# A nanobody interface with phosphoheptose isomerase

The target was phosphoheptose isomerase, a bacterial enzyme that makes a sugar precursor for lipopolysaccharide. The binding site consisted mainly of loops, bordered by helical residues and a strand.

Target sequence: MYQDLIRNELNKALQTLQNFLSDERHIQSIEDAAKLIADTFKAGGKVLSCGNGGSHCDAMHFAEELTGRYRENRPGYPAIAISDPSHLSCVSNDFGYEQVFSRYVEAVGNKGDVLVGISTSGNSANIIRAIDAARAKGMRVIVLTGKEGGKMAGSADVEIRVPHFGYADRIQEIHIKAIHILILLIEKEMVAQG

Starting nanobody: DVQLVESGGGLVQPGGSLRLSCAASGFTSSISAMGWFRQAPGKEREFIGAIARKDGRTWYAYSEKGRFTISRDNSKNTLYLQMNSLRPEDTAVYYCAAQRADSDYGEGEAYWGQGTLVTVSS

Computed backbone of the complex, before any changes:
């Protein structure tokens, strides 16, 4: 009988969200990240996003909602998920998978741009390399992390950390919620420039 | 590997207090966080709270409302759970857990203690 299992899993997701919501540091970090990204767009810069697995899906989701559409029609904003399969294949083969995001940042990132790195563990080596490359390029860094923040703790201009003892799926669920809220706030910031 | 040993459980009256301890040994550098869970009879194990190893930042289940406090003694690799204003509903086996640091792509595996029984009854 699976209904109790289903209810239990949904309740775990609810508790994870309640725990996240109850700490004002998380609310502040989402606001700070959205303002940083909006300021970047106003200054003519762009955002690069990256992640692995489900966090790769989140990086793409983030970028497409900025270039395409979220809710209301408005101008597209310059965001690129590092996801070109020719690039990923080439860099993985020639330099190693650890370099796939950092190599793109080196080539495409400009001073004043923002990197959004997404890692549920905070320890993904290729995200850490991308952060290093972004810093060397004079970019600002936002990370969406989880657990105890891992090696990425303290390494970004803004960290949205989902503290969670358990599987990464509950962290990713909060990450996509944060992403939607970031897009909403960015839109509001861009419109408020009256 | 990491071994976790809980202690401090026992029988306590409603309104009372207990302090549980969890001693960690073995390859403790592989731990990213330590935490407390409990499992009441007929229920699934539930999260109480945890503390991050690197920066000591704590977080708690929303439902705990400040009756329980997690602390640590790094010099002894020991995690504590201070439980106050105990109620019969707090009767459970209490487990110490340690979250592994090394999983980037899979679900993290935790190390678990054997548990210590807390009974709250008059």
């Amino acid at each position: 009988m699976y209904q109790d299992l289903i209810r239990n899993e949904l309740n775990k997701a609810l508790q994870t969200l309640q725990n996240f919501l109850s700490d004002e540091r998380h609310i502040q970090s989402i606001e700070d990240a959205a303002k940083l990204i909006a300021d970047t767009f106003k200054a003519g810069g762009k955002v690069l996003s990256c992640g692995n697995g489900g966090s790769h899906c989140d990086a793409m989701h983030f970028a497409e909602e900025l270039t395409g559409r979220y809710r209301e029609n408005r101008p597209g904003y310059p965001a690129i998920a590092i996801s070109d399969p020719s690039h990923l294949s080439c860099v993985s083969n020639d330099f190693g998978y650890e370099q796939v995001f950092s190599r793109y940042v080196e080539a495409v990132g400009n001073k004043g741009d923002v990197l959004v790195g997404i890692s549920t563990s905070g320890n993904s080596a290729n995200i850490i390399r991308a952060i290093d490359a972004a810093r060397a390029k004079g970019m600002r860094v936002i990370v969406l992390t989880g657990k105890e923040g891992g090696k990425m703790a303290g390494s970004a201009d803004v960290e949205i950390r989902v503290p969670h003892f358990g599987y990464a799926d509950r962290i990713q669920e909060i990450h996509i919620k944060a992403i939607h809220i970031l897009i909403l706030l960015i839109e509001k910031e861009m419109v408020a420039q009256g | 590997d990491v071994q976790l040993v809980e202690s401090g459980g026992g029988l306590v009256q409603p309104g009372g207090s207990l302090r549980l301890s969890c001693a960690a040994s073995g390859f403790t550098s592989s731990i990213s966080a330590m935490g407390w869970f409990r499992q009441a009879p007929g229920k699934e194990r539930e999260f109480i709270g945890a503390i991050a190893r690197k920066d000591g930042r704590t977080w708690y289940a929303y439902s705990e409302k400040g009756r329980f406090t997690i602390s640590r003694d790094n010099s002894k690799n020991t995690l504590y759970l201070q439980m106050n204003s105990l109620r019969p509903e707090d009767t459970a086996v209490y487990y110490c857990a340690a979250q592994r640091a090394d999983s980037d792509y899979g679900e993290g595996e935790a190390y678990w203690g054997q548990g210590t029984l807390v009974t709250v009854s008059s």

The target's loops presented Lys147, Glu148 and Phe165, while Arg25 and Arg161 formed a positively charged flank. Residues are numbered sequentially along each chain, without an antibody numbering scheme. Each round altered the parent, the best design up to that point. Every structure, and every gain, loss or neutral effect, was a computational estimate rather than a measurement.

## The charged borders of the site

The first round changed binder alanine 52 to histidine and alanine 98 to isoleucine. Ala52, in CDR2, rested against target Glu148, while Ala98, in CDR3, grazed target Phe165. After these changes, the binder was predicted to bind about as before, and the parent was kept. His52 contacted target Lys147 and Glu148 and hydrogen-bonded to the Lys147 backbone, without evident net benefit.

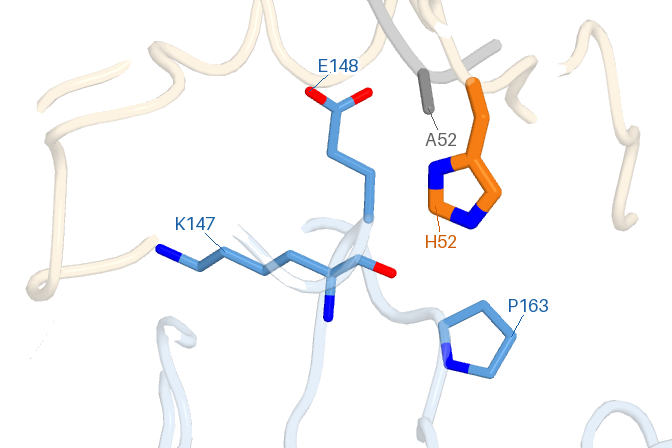
Alanine 52 to histidine, with the old side chain gray, the new one orange, and target Lys147, Glu148 and Pro163 blue. The close-ups each come from a single predicted structure, whose polar contacts are dashed; only those that persist from model to model count as bonds in the text.

The second round changed serine 29 to phenylalanine, at a CDR1 position with no stable target contact. The model indicated essentially unaltered binding, and the change was dropped. The ring also found no lasting partner, which probably explained the result.

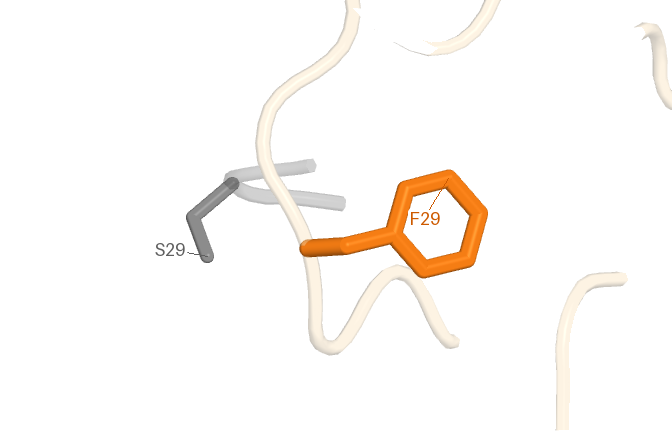
Serine 29 to phenylalanine, with no target residue near enough to draw.

Next came arginine 57 to histidine in CDR2 and tyrosine 105 to valine in CDR3. Arg57 lay against target Arg25 and near Arg161, both sharing its charge; Tyr105 touched target Asn52. The modelled interaction was largely undisturbed, so the parent remained. His57 hydrogen-bonded to target Arg25 and reached Pro163, whereas Val105 had no persistent contact. Any relief of repulsion may have been small or offset.

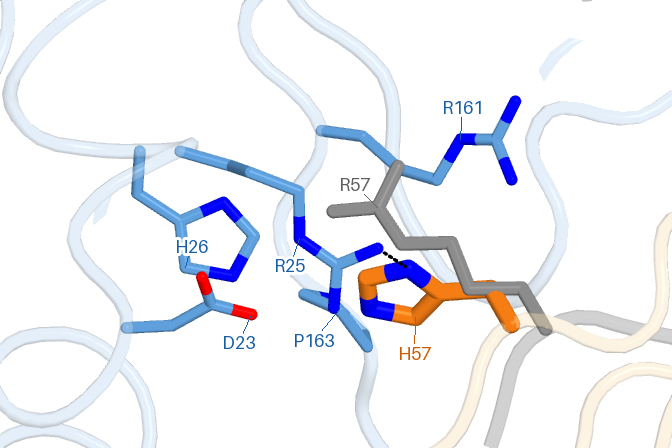
Arginine 57 to histidine beside target Arg25, Arg161 and Pro163.

The fourth round combined arginine 57 to proline with threonine 58 to alanine. Arg57 leaned on target Arg25, which Thr58 only brushed. In predicted binding, the pair was a step backward and was discarded. No reliable binding arrangement emerged. Proline may have distorted CDR2, although the two effects could not be separated.

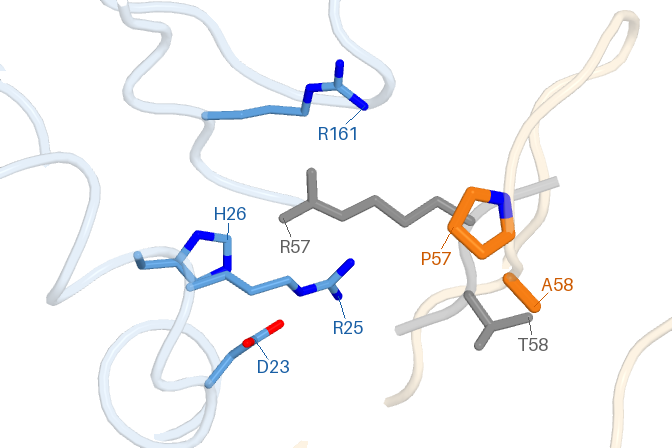
Arginine 57 to proline and threonine 58 to alanine near target Asp23, Arg25, His26 and Arg161.

The fifth round changed serine 32 to asparagine in CDR1, where serine hydrogen-bonded to target Glu148. Afterward, the binder was expected to bind much as before, and the parent stood. Asn32 kept that bond, suggesting that either small polar side chain could serve.

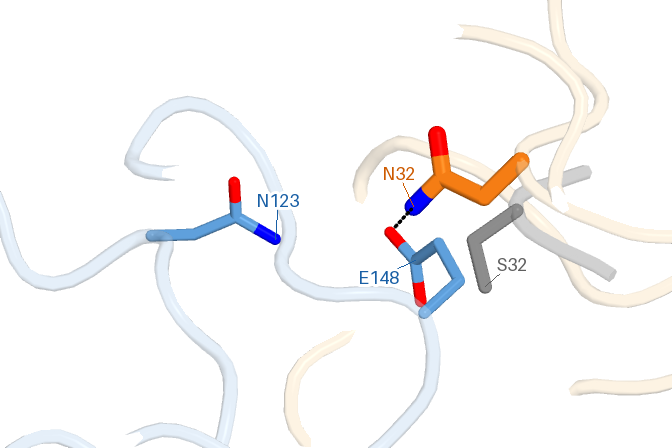
Serine 32 to asparagine beside target Asn123 and Glu148.

## The target loops bearing Glu148 and Phe165

The sixth round changed alanine 33 to isoleucine in CDR1 and alanine 98 to leucine in CDR3. Both alanines had only skimmed target Phe165. The model indicated improved binding, and this design became the parent. Ile33 settled against target Lys147 and Phe165, while Leu98 remained marginal. Binder Ala50 also reached Phe165, although binder Tyr62 lost contacts with target Asn19 and Ser22. Better burial of the aromatic ring was a plausible cause, but neither change was tested alone.

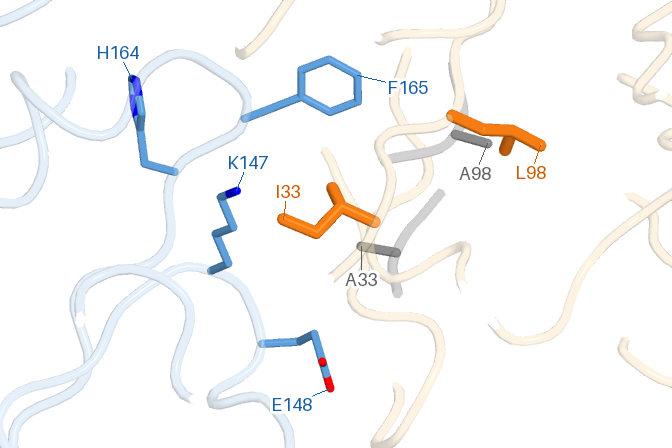
Alanine 33 to isoleucine and alanine 98 to leucine with target Lys147, Glu148, His164 and Phe165.

The following round paired isoleucine 33 to threonine with glutamate 107 to leucine. Ile33 lay on target Lys147 and Phe165; Glu107, in CDR3, lightly touched target Gly166 and Tyr167. The changes undermined the predicted interaction and were dropped. The variant could not be placed with confidence. Either reduced hydrophobic cover at position 33 or the lost charge at 107 might have contributed.

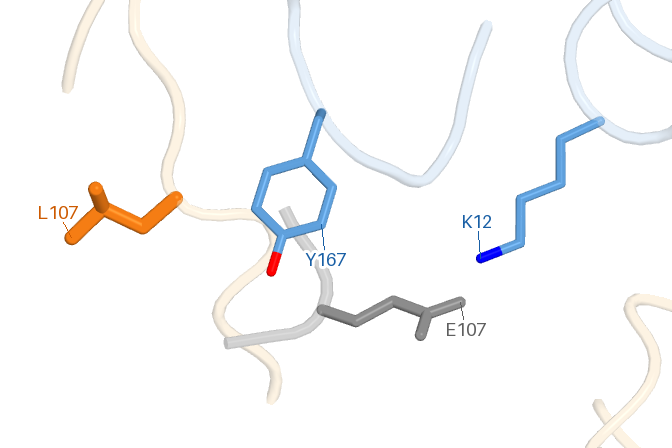
Glutamate 107 to leucine, overlaid on the parent's pose, with target Lys12 and Tyr167.

The eighth round changed alanine 97 to arginine and arginine 100 to asparagine, both in CDR3. Ala97 sat against target Phe165, and Arg100 grazed target Lys147. In computed binding, this fell far behind the parent, which was retained. No dependable complex was obtained. A long, charged residue probably fitted poorly beside the ring, though a contribution from position 100 remained possible.

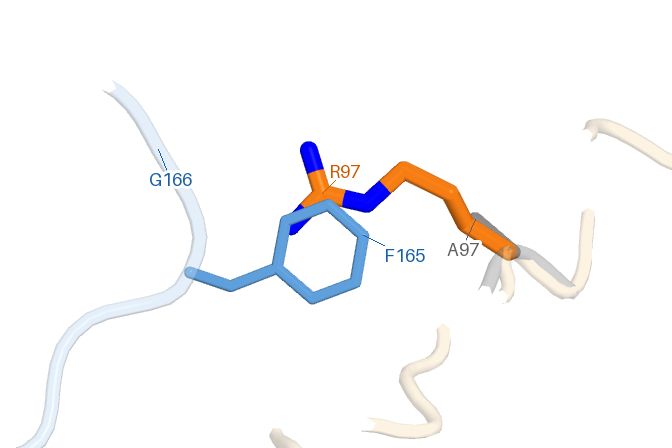
Alanine 97 to arginine, overlaid on the parent's pose, with target Phe165 and Gly166.

The ninth round changed serine 32 to arginine, where serine rested on target Glu148. After this change, the binder was predicted to bind more loosely, so serine stayed. Arg32 nevertheless formed a salt bridge with target Glu148 and a hydrogen bond to the Ser121 backbone. Elsewhere, binder Tyr62 regained its contacts, but binder Ala50, Lys54 and Trp59 lost theirs with target Phe165, Gly150 and Asn19, respectively. Accommodating arginine may have shifted the interface at a net cost.

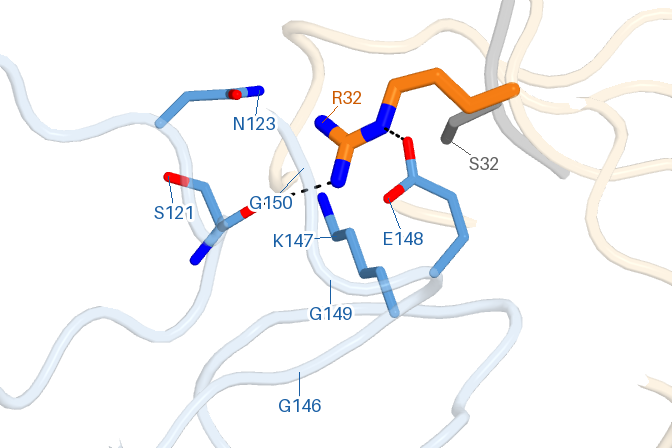
Serine 32 to arginine among target Ser121, Lys147, Glu148 and Gly150.

Next was alanine 52 to arginine; in this parent, the alanine scarcely reached target Glu148. The model indicated severely impaired binding, and the change was discarded. The binder's placement was uncertain. Since histidine had been tolerated in an earlier pair, arginine's length or its positive charge near target Lys147 seemed the likely difficulty.

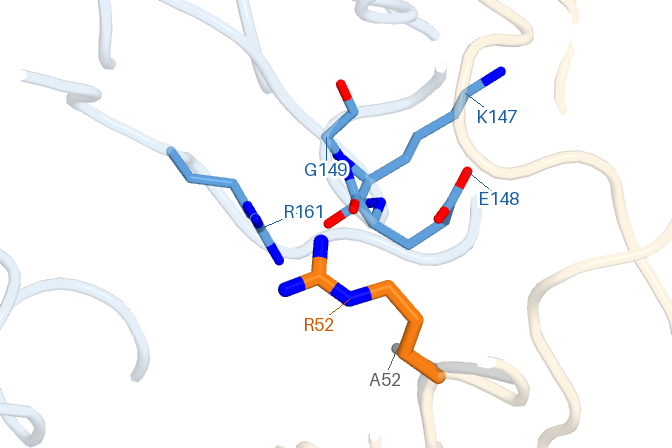
Alanine 52 to arginine, overlaid on the parent's pose, with target Lys147, Glu148 and Arg161.

The eleventh round combined serine 32 to aspartate with alanine 97 to leucine. The old residues contacted target Glu148 and Phe165, respectively. The modelled interaction was greatly undermined, and the parent was kept. With no trustworthy geometry, two explanations remained open: aspartate could have repelled Glu148, and leucine could have crowded Phe165.

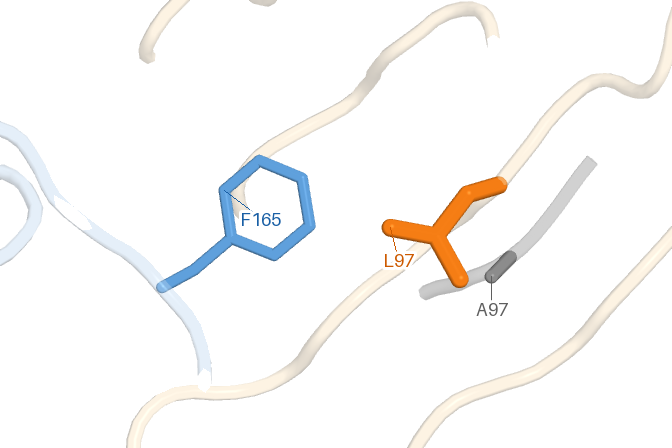
Alanine 97 to leucine beside target Phe165.

## The target segment from Arg161 to Tyr167

The twelfth round changed tryptophan 59 to leucine in CDR2. The tryptophan spanned target Asn19, Pro163 and His164. In predicted binding, this was a large step backward, and tryptophan was retained. The variant had no well-defined placement. Leucine was probably unable to replace the broad, flat surface of the indole ring.

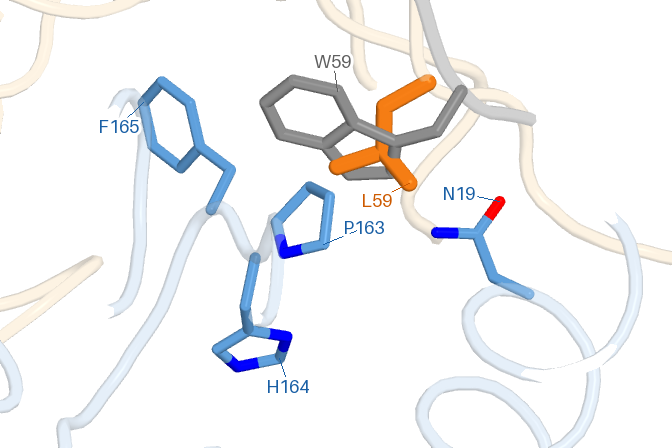
Tryptophan 59 to leucine with target Asn19, Pro163, His164 and Phe165.

Then came glutamine 99 to phenylalanine in CDR3. The glutamine lay against target Phe165 and hydrogen-bonded to the Gly166 backbone. After the change, the binder was expected to bind far more loosely, so the parent remained. No convincing arrangement was found. Phenylalanine could not supply that hydrogen bond, and its rigid ring may also have fitted badly.

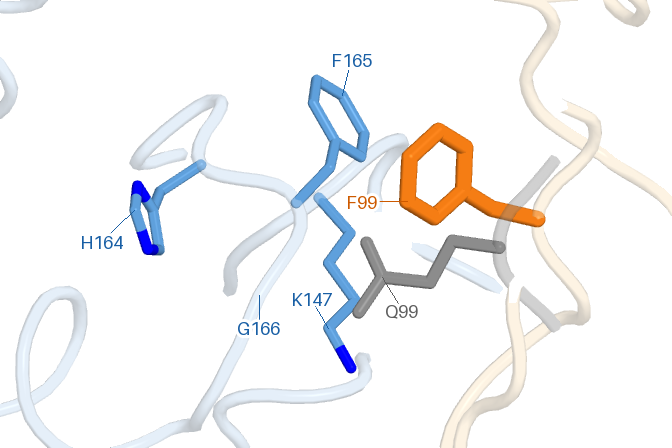
Glutamine 99 to phenylalanine with target Lys147, Phe165 and Gly166.

The fourteenth round changed tyrosine 105 to aspartate and alanine 110 to isoleucine. These CDR3 residues had made only glancing contact with target Tyr167 and Phe165, respectively. The model indicated improved binding, and both changes entered the parent. Ile110 pressed against Phe165, while Asp105 had no stable partner. Binder Glu107 gained a salt bridge to target Lys147, and binder Trp59 lost contact with target Asn19. Fuller enclosure of the ring and the new charge pair probably helped, although neither change was isolated.

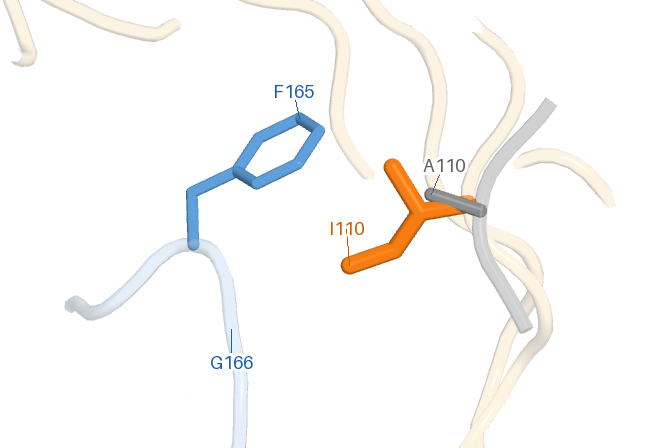
Alanine 110 to isoleucine beside target Phe165 and Gly166.

The fifteenth round changed arginine 57 to tyrosine. The arginine still touched target Arg25, close to the similarly charged Arg161. The change reinforced the predicted interaction and was kept. Tyr57 lay against target Arg25, Arg161 and Pro163. Binder Phe47 gained contact with target Phe165, and the backbone of binder Thr58 hydrogen-bonded to Arg25. Binder Asp55 lost its salt bridge to Arg161, and binder Ser32 left target Glu148. Because the histidine and proline variants had brought no gain, the benefit probably reflected a broad aromatic surface as well as charge removal.

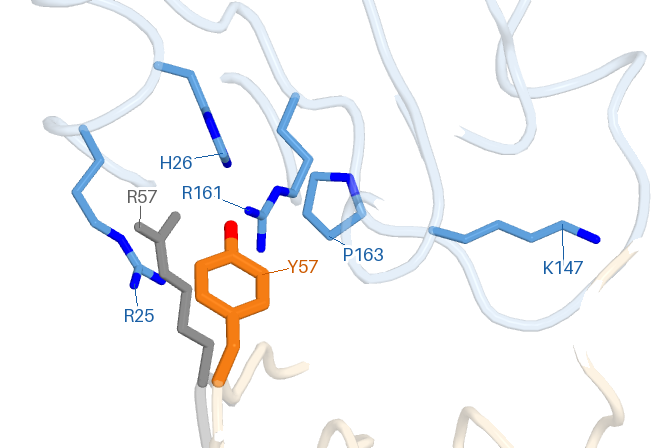
Arginine 57 to tyrosine with target Arg25, Arg161 and Pro163.

## The interface as a whole

The best design carried Ile33, Tyr57, Leu98, Asp105 and Ile110. It was predicted to bind far better than the starting nanobody, with moderate confidence in the modelled interface.

Final nanobody: DVQLVESGGGLVQPGGSLRLSCAASGFTSSISIMGWFRQAPGKEREFIGAIARKDGYTWYAYSEKGRFTISRDNSKNTLYLQMNSLRPEDTAVYYCALQRADSDDGEGEIYWGQGTLVTVSS

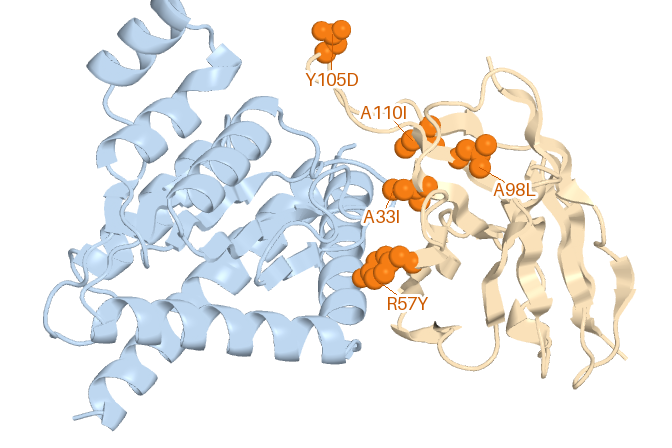
The final complex, with the target pale blue, the binder pale orange and side chains differing from the start as orange spheres.

The predictions favored a hydrophobic enclosure for target Phe165, built from binder Ile33 and Ile110, framework Phe37 and Phe47, and a small Ala97. They also favored binder Trp59 across target Pro163 and His164, binder Gln99 bonded to the target backbone, and a neutral aromatic residue at position 57 facing the target's arginines. Acidic binder residues Asp102 and Glu107 complemented target Lys147 in the final model.

The predictions disfavored arginine at binder position 32 or 52, leucine at 59 and phenylalanine at 99. On the weaker evidence of paired changes, they also argued against bulky residues at 97, proline at 57, and threonine at 33 combined with leucine at 107.